The target is UmuD, an error-prone DNA repair protein from Hydrogenophilus.

Target sequence: MYSTGFPSPAEHEWEKPLSLDRYLIAHPLATFFMRVGGDSLIAHGIHPGDILIVDRAVTPKVGDWVIAVEAGSFAVRCVERGQPLMVWGVVVGIARKLR

Starting antibody Fv: VH: QVQLQQPGAELVKPGASVKVSCKASGYTRNILAWYWVKQRPGQGLEWIGRIFVEFDKINYNQKFKGKATLTVDKSSSTAYMQLSSLTSEDSAVYYCAIQLIDLLDELYYWGQGTSVTVSS VL: DIVMTQSQKFMSTSVGDRVSVTCKASQNVGNKLAWYQQKPGQSPKALIYSATWRQSGVPDRFTGSGSGTDFTLTISNVQSEDLAEYFCQQNYSNTTTFGAGTKLELK

Predicted starting complex, target first:
Amino acid sequence: MYSTGFPSPAEHEWEKPLSLDRYLIAHPLATFFMRVGGDSLIAHGIHPGDILIVDRAVTPKVGDWVIAVEAGSFAVRCVERGQPLMVWGVVVGIARKLR
Amino acid sequence: QVQLQQPGAELVKPGASVKVSCKASGYTRNILAWYWVKQRPGQGLEWIGRIFVEFDKINYNQKFKGKATLTVDKSSSTAYMQLSSLTSEDSAVYYCAIQLIDLLDELYYWGQGTSVTVSS
Amino acid sequence: DIVMTQSQKFMSTSVGDRVSVTCKASQNVGNKLAWYQQKPGQSPKALIYSATWRQSGVPDRFTGSGSGTDFTLTISNVQSEDLAEYFCQQNYSNTTTFGAGTKLELK
């Protein structure tokens, strides 16, 4: 019988196994998942089919990606200084399945 | 199961007002928006307005400004549309609809419609 | 206002056919396009949101395609219960608008 030679984050942080939910979701009751439908943000690493993890309890800061309400629908925007947005929630993570 | 309940019919006199209710139930997430839509017999759909609940923002179709007034009672999950100064042109079926955000989906549900008849 | 044009008011089809309903926006609406089905005497039922995504519970024979100004709803293997009127709707601007509808009928 043998074990792997690699420490894992769960082994490194004994008694606290790594979970993507715990890593990505700070406020479960305020967290929503939203699918990216368009391709306009590929240059920013946001691809069609991505799942955005949106936290409505987080206060937006300059440089954050957010879900904004614009012209009757949601839009993915980056918060910029001096550019007011109607922010619905802050994007705190992205999930993308490659298979 | 998500349901939107509207009264089936309203009979009103010209010049009067009517207030149509729409109560949502059976949902598990916040309602993003309420929509109201007019449909005359044999005609297409005509948007009246939209309320974004959490932002207290209302967008009206310009055609219905002064005709329709939209409100929401958040505590009872009920939207209202008041139509004023009624004429025969206002006789139609009026639908409410909601836009929900659920996990991985944007979900849209419609009421069964309220038939408003304006007759002297 | 953004005008949504469904150029065919009526389309004839047969059970088992593949039919495409088209919708053209007067300006770029990105992917902010939805499709609805309405049967006689019933309220509209949502089929597609964000141009291509089926709402939960909608059969996979309904597919949405297109972006920008030109959009298509395709119904593969048409069933008798698919005989209805189909509307597109843009939700890009503050003033949302509907197409005039396309009624799908049996030959």
């Amino acid at each position: 019988m043998y074990s792997t030679g690699f420490p894992s984050p769960a082994e490194h942080e004994w008694e606290k196994p790594l979970s993507l939910d715990r890593y990505l979701i700070a406020h479960p009751l305020a967290t929503f998942f939203m699918r990216v439908g368009g391709d306009s943000l590929i240059a920013h690493g946001i691809h069609p089919g991505d799942i955005l993890i949106v936290d409505r309890a987080v206060t937006p800061k300059v440089g954050d990606w957010v879900i904004a309400v614009e012209a009757g629908s949601f839009a993915v925007r980056c918060v910029e200084r001096g550019q007011p947005l109607m922010v619905w929630g802050v994007v705190v993570g992205i999930a993308r399945k490659l298979r | 199961q998500v349901q939107l309940q509207q009264p089936g019919a309203e009979l009103v006199k010209p010049g009067a007002s009517v207030k149509v209710s729409c109560k949502a139930s059976g949902y598990t997430r916040n309602i993003l928006a309420w929509y109201w839509v007019k449909q005359r017999p044999g005609q297409g759909l005509e948007w009246i307005g939209r309320i974004f609940v959490e932002f207290d923002k209302i967008n009206y179709n310009q055609k219905f400004k002064g005709k329709a007034t939209l409100t929401v009672d958040k505590s009872s999950s009920t939207a209202y549309m008041q139509l004023s100064s009624l004429t025969s042109e206002d006789s139609a079926v009026y639908y409410c609809a909601i836009q929900l955000i659920d996990l991985l989906d944007e979900l849209y549900y419609w009421g069964q419609g309220t038939s408003v008849t304006v007759s002297s | 206002d953004i005008v949504m044009t469904q150029s065919q008011k009526f389309m004839s089809t047969s059970v088992g056919d593949r039919v495409s309903v088209t919708c053209k926006a007067s300006q770029n609406v990105g992917n902010k396009l939805a499709w609805y089905q309405q049967k006689p005497g019933q309220s509209p039922k949502a089929l597609i949101y964000s141009a291509t995504w089926r709402q939960s519970g909608v059969p996979d024979r309904f597919t949405g395609s297109g972006s920008g100004t030109d959009f298509t709803l395709t119904i593969s293997n048409v069933q008798s219960e698919d005989l209805a009127e189909y509307f597109c709707q843009q939700n890009y601007s503050n003033t949302t608008t509907f197409g005039a509808g396309t009624k799908l009928e049996l030959k």

The site spans strands bearing F32, F33, M34, R35, V69, F74 and W88, a turn at A71 and G72, and loop residues including R56 and M86. Binder residues take H: or L: for the heavy or light chain, target residues have no prefix, and numbering is sequential along each chain. All structures and outcomes here come from computation, not experiment. Each candidate is built on the best design so far, the reference, and compared with it.

## Tryptophan in CDR-H3

What do you predict H:Q99→W does to target engagement? It probably strengthens it. The glutamine has no stable partner, whereas tryptophan lies against G72, S73 and F74. Although H:R50 and H:F52 give up G72, the broad ring plausibly fills unused space beside the turn. This becomes the reference.

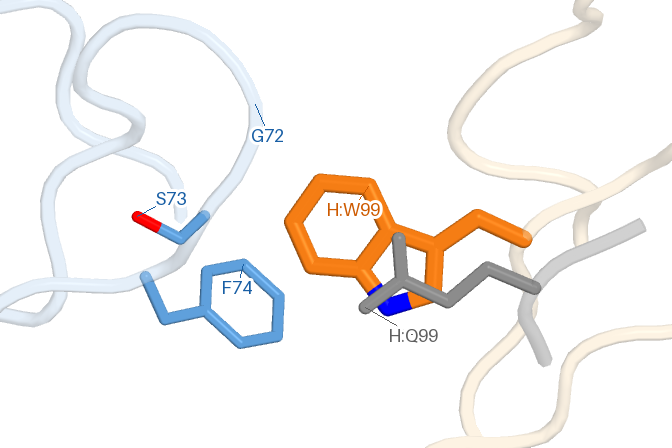
H:Q99→W beside G72, S73 and F74, with the old side chain gray, the new one orange and target residues blue. Dashes in these pictures mark polar contacts in a single prediction; the description keeps to bonds found in a majority of the models.

## Moving a branch point

Can you tell me whether H:I101→L improves affinity? No, predicted affinity drops. Isoleucine touches F32, M34, F74 and W88; leucine misses F74, which H:E106 also loses. The two are equal in size, so branching near the backbone seems to suit this hydrophobic patch. Isoleucine stays.

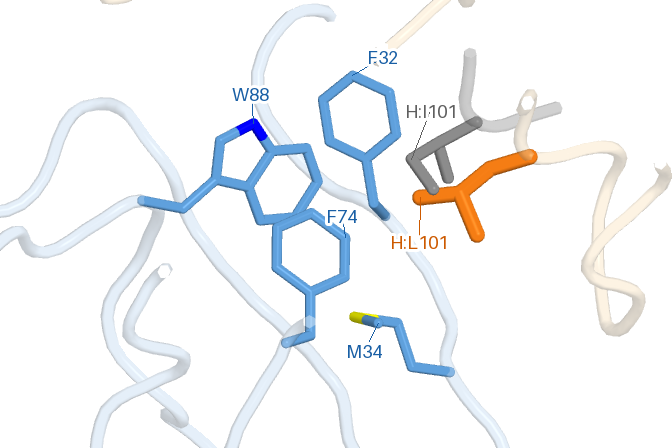
H:I101→L among F32, M34, F74 and W88.

## A smaller ring in CDR-L2

Does L:W53→F improve binding, or is it a liability? It improves predicted binding and is carried forward. Both rings rest on R35 and G37, while H:L104 loses I51. Phenylalanine appears large enough for this surface, but the contacts do not explain its advantage.

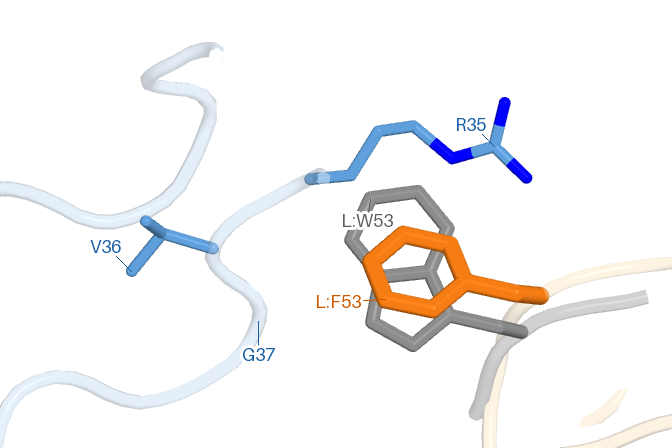
L:W53→F beside R35, V36 and G37.

## Leucine in a new background

With L:F53 in place, should we expect H:I101→L to leave binding intact or change it? Expect a change for the worse. Leucine trades F74 for M34, and H:E106 again parts from F74. The repetition suggests that packing around F74 matters, and the reference stands.

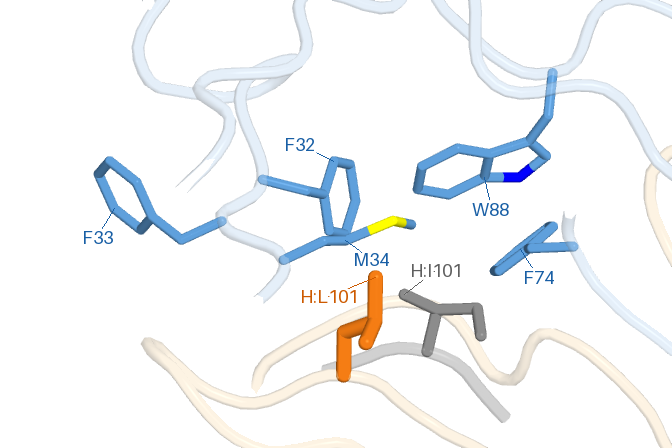
H:I101→L with F32, F33, M34, F74 and W88.

## Redistributing aromatics

Would H:F52→Y + H:I101→L + H:L104→F + L:F53→T bind any differently from the reference? Yes, more weakly, by prediction. H:Y52 adds a hydrogen bond to the G72 backbone, and H:F104 a backbone bond with R35. However, H:L101 loses F74, L:T53 leaves R35, and H:L103 separates from F33. The set is dropped; it includes the unfavorable leucine, but the other mutations may share the cost.

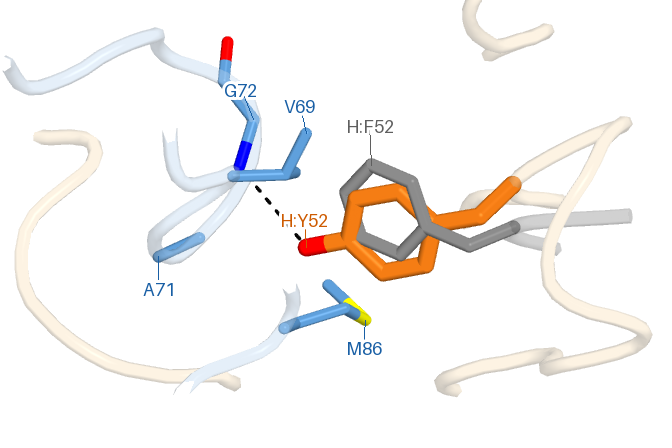
H:F52→Y near V69, A71, G72 and M86.

## Backbone shape and charge

What happens to engagement with H:R29→G + H:N30→P + H:L103→E + L:S93→A? It probably weakens. H:P30 takes over the F32 contact from H:R29, and L:A93 only brushes the turn. H:E103 loses the leucine's packing and backbone hydrogen bond with F33. A carboxylate may suit that aromatic neighbor poorly, though its effect is not isolated. None is kept.

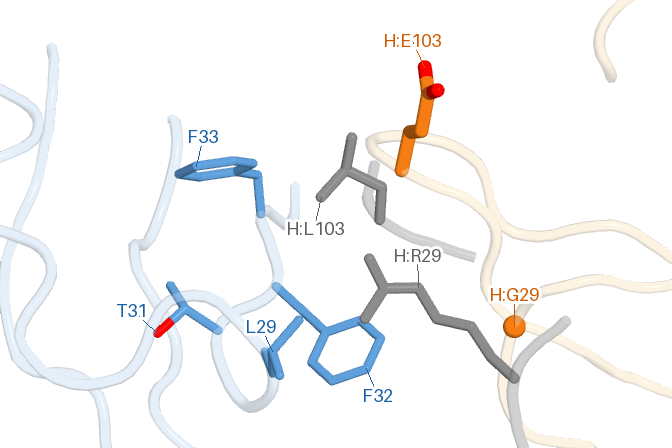
H:L103→E and H:R29→G with target residues L29, T31, F32 and F33.

## Ring changes and an arginine

Can anyone say whether H:F52→Y + H:F55→L + H:L103→R + L:F53→S improves affinity? No, predicted affinity falls sharply, and the candidate is discarded. In the reference, H:F52 and H:F55 cover V69 and M86, H:L103 holds F33, and L:F53 meets R35. The candidate cannot be placed reliably on the target, so lost hydrophobic packing is only a guess at the cause.

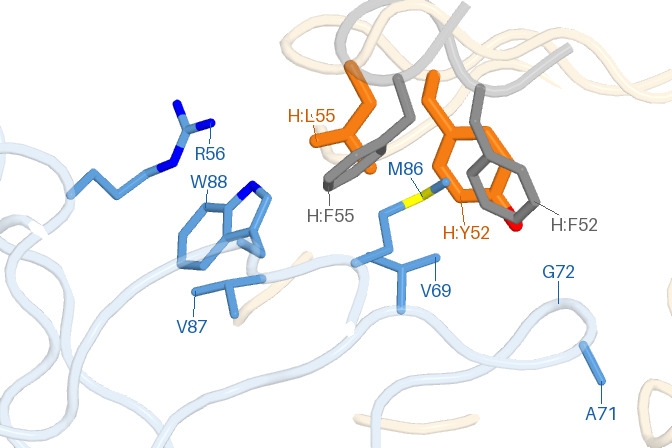
H:F55→L and H:F52→Y with V69, M86, V87 and W88.

## More bulk at H:103

Is H:L103→W a help to binding or a liability? Neither; it is predicted to be neutral. Tryptophan keeps both the packing and the backbone hydrogen bond with F33, and H:L104 picks up I51. A hydrophobic residue that preserves this pairing seems sufficient. Leucine remains.

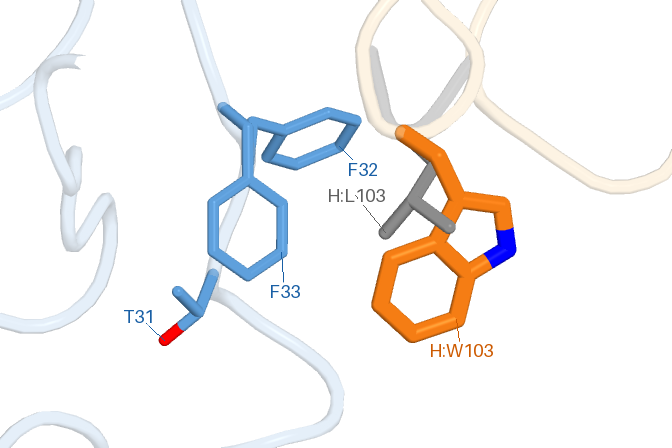
H:L103→W beside T31, F32 and F33.

## Conservative heavy-chain swaps

Should we expect H:L32→I + H:F52→Y + H:L104→V + H:D105→E to preserve binding or change it? Expect a change for the better. H:Y52 retains V69 and M86 and hydrogen-bonds to the A71 backbone, as H:R50 now does too. H:I32 keeps F74 but leaves V69, which H:W99 picks up. H:V104 keeps F33 but releases R35, and H:E105 loses the aspartate's salt bridge to R35.

Satisfying the turn's polar backbone may outweigh those losses, but no single mutation can be credited. All four enter the reference.

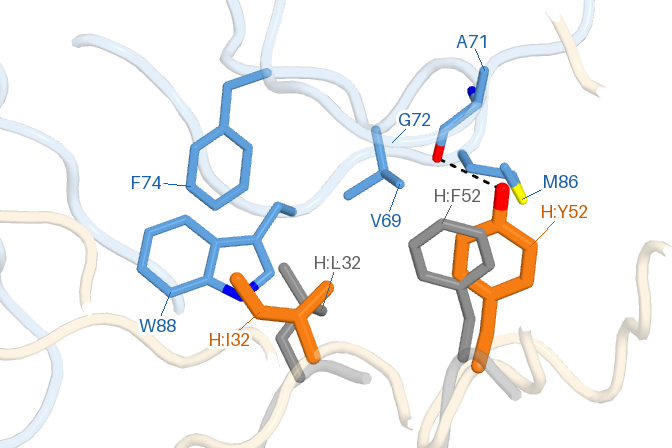
H:F52→Y and H:L32→I with V69, A71, F74 and M86.

## Around the turn

Would H:Y52→L + L:Y92→F + L:S93→T + L:N94→K make any difference to binding? Yes, modelled binding is weaker. H:L52 still reaches V69 and M86 but has no hydroxyl to offer A71. The bonds from H:R50 to A71 and L:N91 to G72 also vanish, while the mutated light-chain positions still just graze A71. Lost hydrogen bonding at the turn is a plausible cause, and the reference holds.

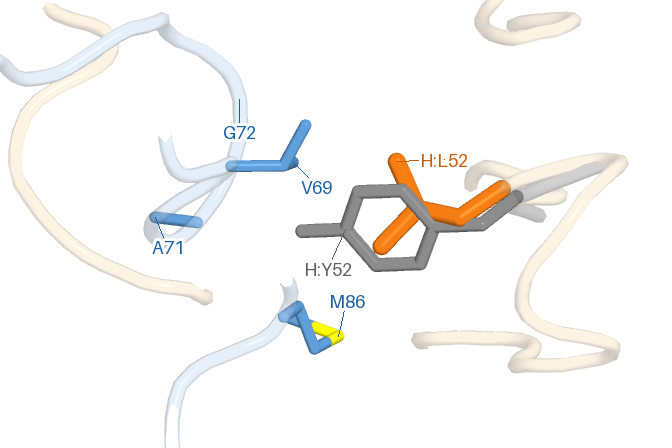
H:Y52→L near V69, A71, G72 and M86.

## Reversions with a proline

What do you predict for engagement after H:N30→P + H:I32→L + H:W99→Q + L:F53→W? It is probably much weaker. The binder shifts on the target: H:P30 loses F32, H:L32 trades F74 for V69, and L:W53 leaves R35 and G37. H:Q99 hydrogen-bonds to G72 but cannot replace the tryptophan's spread over V69, S73 and F74. Undoing two individually favorable mutations likely contributes, and nothing is retained.

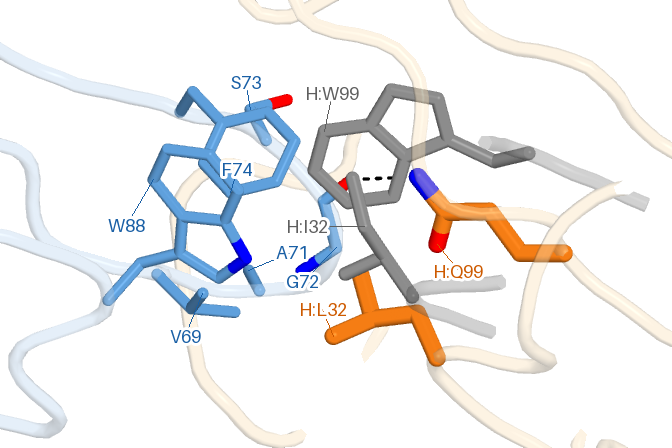
H:W99→Q and H:I32→L with V69, G72, S73 and F74.

## Relocating rings and an acid

Could you tell me whether H:Y35→L + H:D102→Y + H:V104→W + L:F53→E raises affinity? No, computed affinity drops. H:W104 adds contact with R35, but H:L35 and H:Y102 find no lasting partner, and L:E53 loses R35 and G37 without forming a salt bridge. H:I101 also loses F32, and H:L103 its bond to F33. The added bulk apparently fails to offset these losses, so the set is dropped.

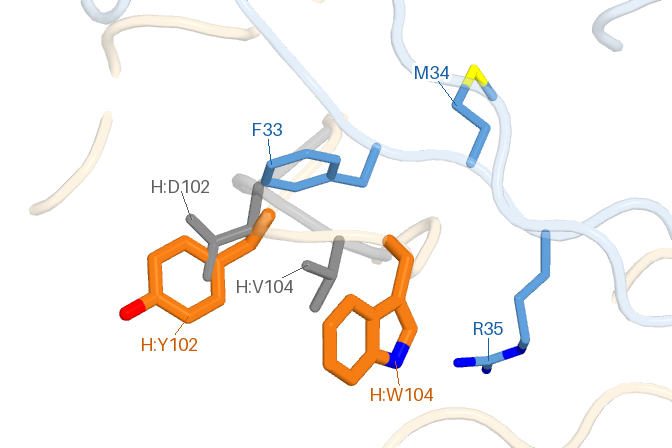
H:V104→W and H:D102→Y with F33, M34 and R35.

## Lysine at L:91

Does L:N91→K help binding or hurt it? Neither, according to the prediction. Lysine preserves the packing and hydrogen bond with G72. That bond joins two backbones, which may be why the side chain can vary. H:R50 loses its A71 bond and G72 contact at no evident cost. Asparagine stays.

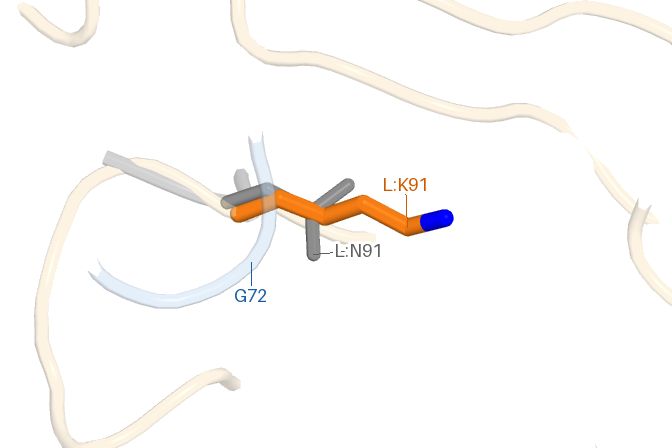
L:N91→K beside G72.

## Proline in CDR-H1

Should we expect H:N30→P alone to leave binding intact? No, expect it to worsen. Both residues lie against F32 and nothing else changes partners, so the contacts give no explanation. Proline might restrict the loop's shape unfavorably. It is not adopted.

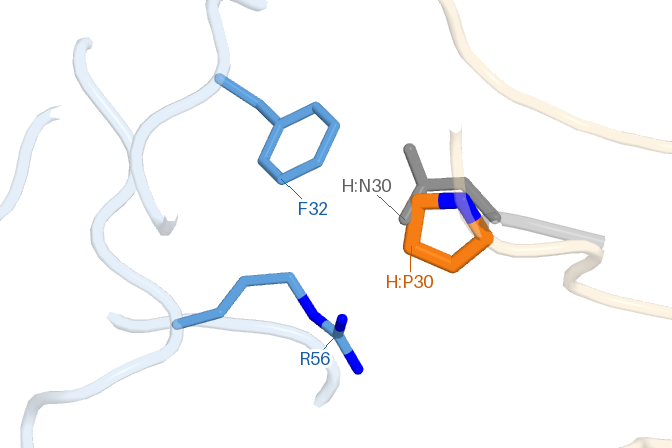
H:N30→P with F32 and R56.

## Lysine at L:94

Would L:N94→K bind any differently from the reference? No, predicted binding is essentially the same. Either residue merely skims A71, suggesting a peripheral position. The earlier loss in the set containing this mutation therefore probably owes more to its companions. The reference is unchanged.

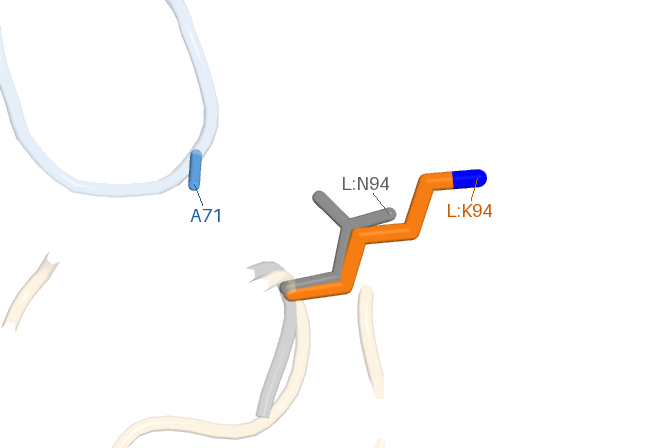
L:N94→K near A71.

## An acid in CDR-H1

What consequence do you predict for engagement from H:N30→E? It is probably weaker. Glutamate leaves F32 to form a salt bridge with R56, while H:R29 picks up F32 and bonds to the T31 backbone. These gains make the result hard to explain from contacts, although desolvating a charge can cost more than a salt bridge repays. Asparagine remains.

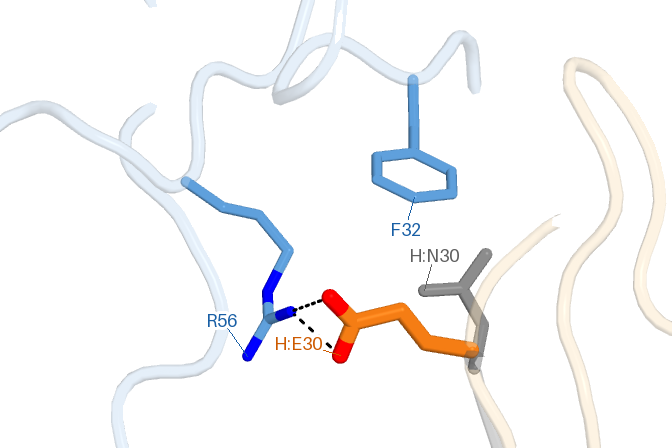
H:N30→E with F32 and R56.

## Nonaromatic replacements

Can you say whether H:I101→L + H:Y108→Q + L:F53→M + L:Y92→V improves affinity? No, predicted affinity drops steeply. H:L101 again misses F74, L:M53 loses R35, and H:Q108 gives up a faint touch on G72; L:V92 still grazes A71. The bonds from H:R50 to A71 and H:L103 to F33 also break. Losses across the site probably accumulate, and the reference stands.

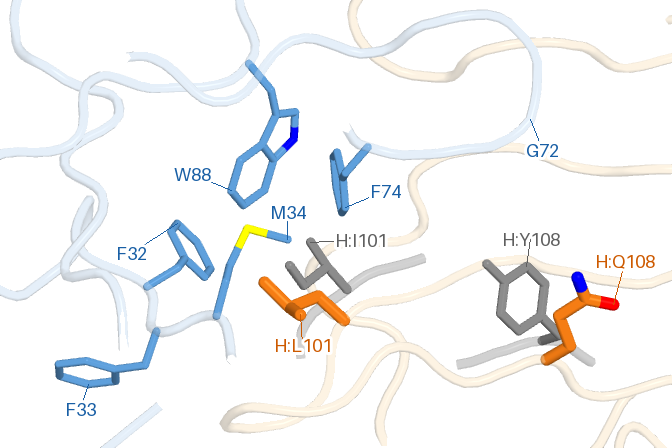
H:I101→L and H:Y108→Q with F32, M34, G72, F74 and W88.

## Isoleucine in CDR-L3

Does L:S93→I improve binding, or is it a liability? It is a predicted liability, so serine stays. Both residues scarcely reach A71, but H:R50 loses its hydrogen bond there. That bond also disappears with the neutral L:N91→K, so its loss alone does not explain the result.

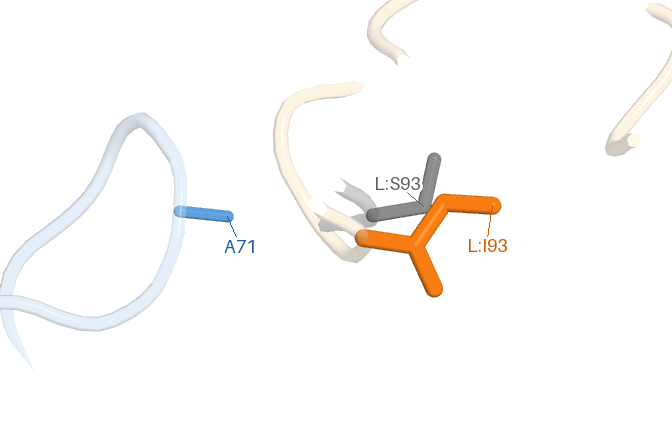
L:S93→I near A71.

## What the target wants

The best design is the ninth candidate, carrying H:L32→I + H:F52→Y + H:Q99→W + H:L104→V + H:D105→E + L:W53→F relative to the start. It is predicted to bind far better than the starting Fv, with moderate confidence in the modelled interface.

Final sequences: VH: QVQLQQPGAELVKPGASVKVSCKASGYTRNIIAWYWVKQRPGQGLEWIGRIYVEFDKINYNQKFKGKATLTVDKSSSTAYMQLSSLTSEDSAVYYCAIWLIDLVEELYYWGQGTSVTVSS VL: DIVMTQSQKFMSTSVGDRVSVTCKASQNVGNKLAWYQQKPGQSPKALIYSATFRQSGVPDRFTGSGSGTDFTLTISNVQSEDLAEYFCQQNYSNTTTFGAGTKLELK

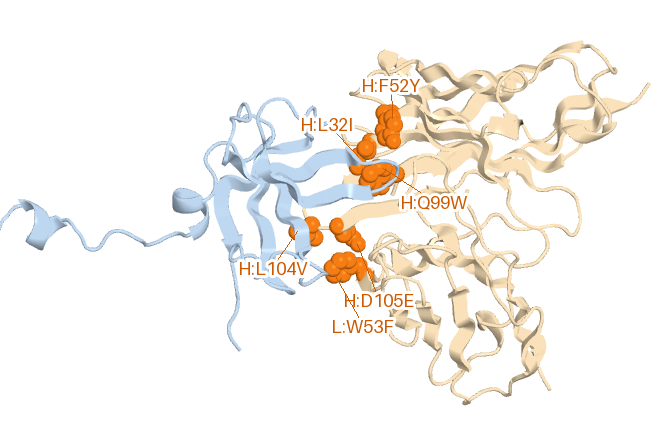
The final complex, with the target pale blue, the binder pale orange and side chains that differ from the start as orange spheres.

The predictions favor a closely fitted hydrophobic CDR-H3: tryptophan at H:99 across V69 and G72 to F74, isoleucine at H:101 among F32, M34, F74 and W88, and leucine or tryptophan at H:103, paired with the F33 backbone. They also favor phenylalanine at L:53 against R35 and G37, and asparagine at H:30 beside F32. Aromatics at H:52 and H:55 cover V69 and M86, with H:Y52 bonding to the turn, though their support comes only from combined mutations.

Lysine is tolerated at L:91 or L:94. The predictions argue against leucine at H:101, proline or glutamate at H:30, and isoleucine at L:93, and less directly against charge at H:103 or removing the ring at L:53. Overall, they favor shape-matched packing and hydrogen bonds to the target's backbone over additional salt bridges.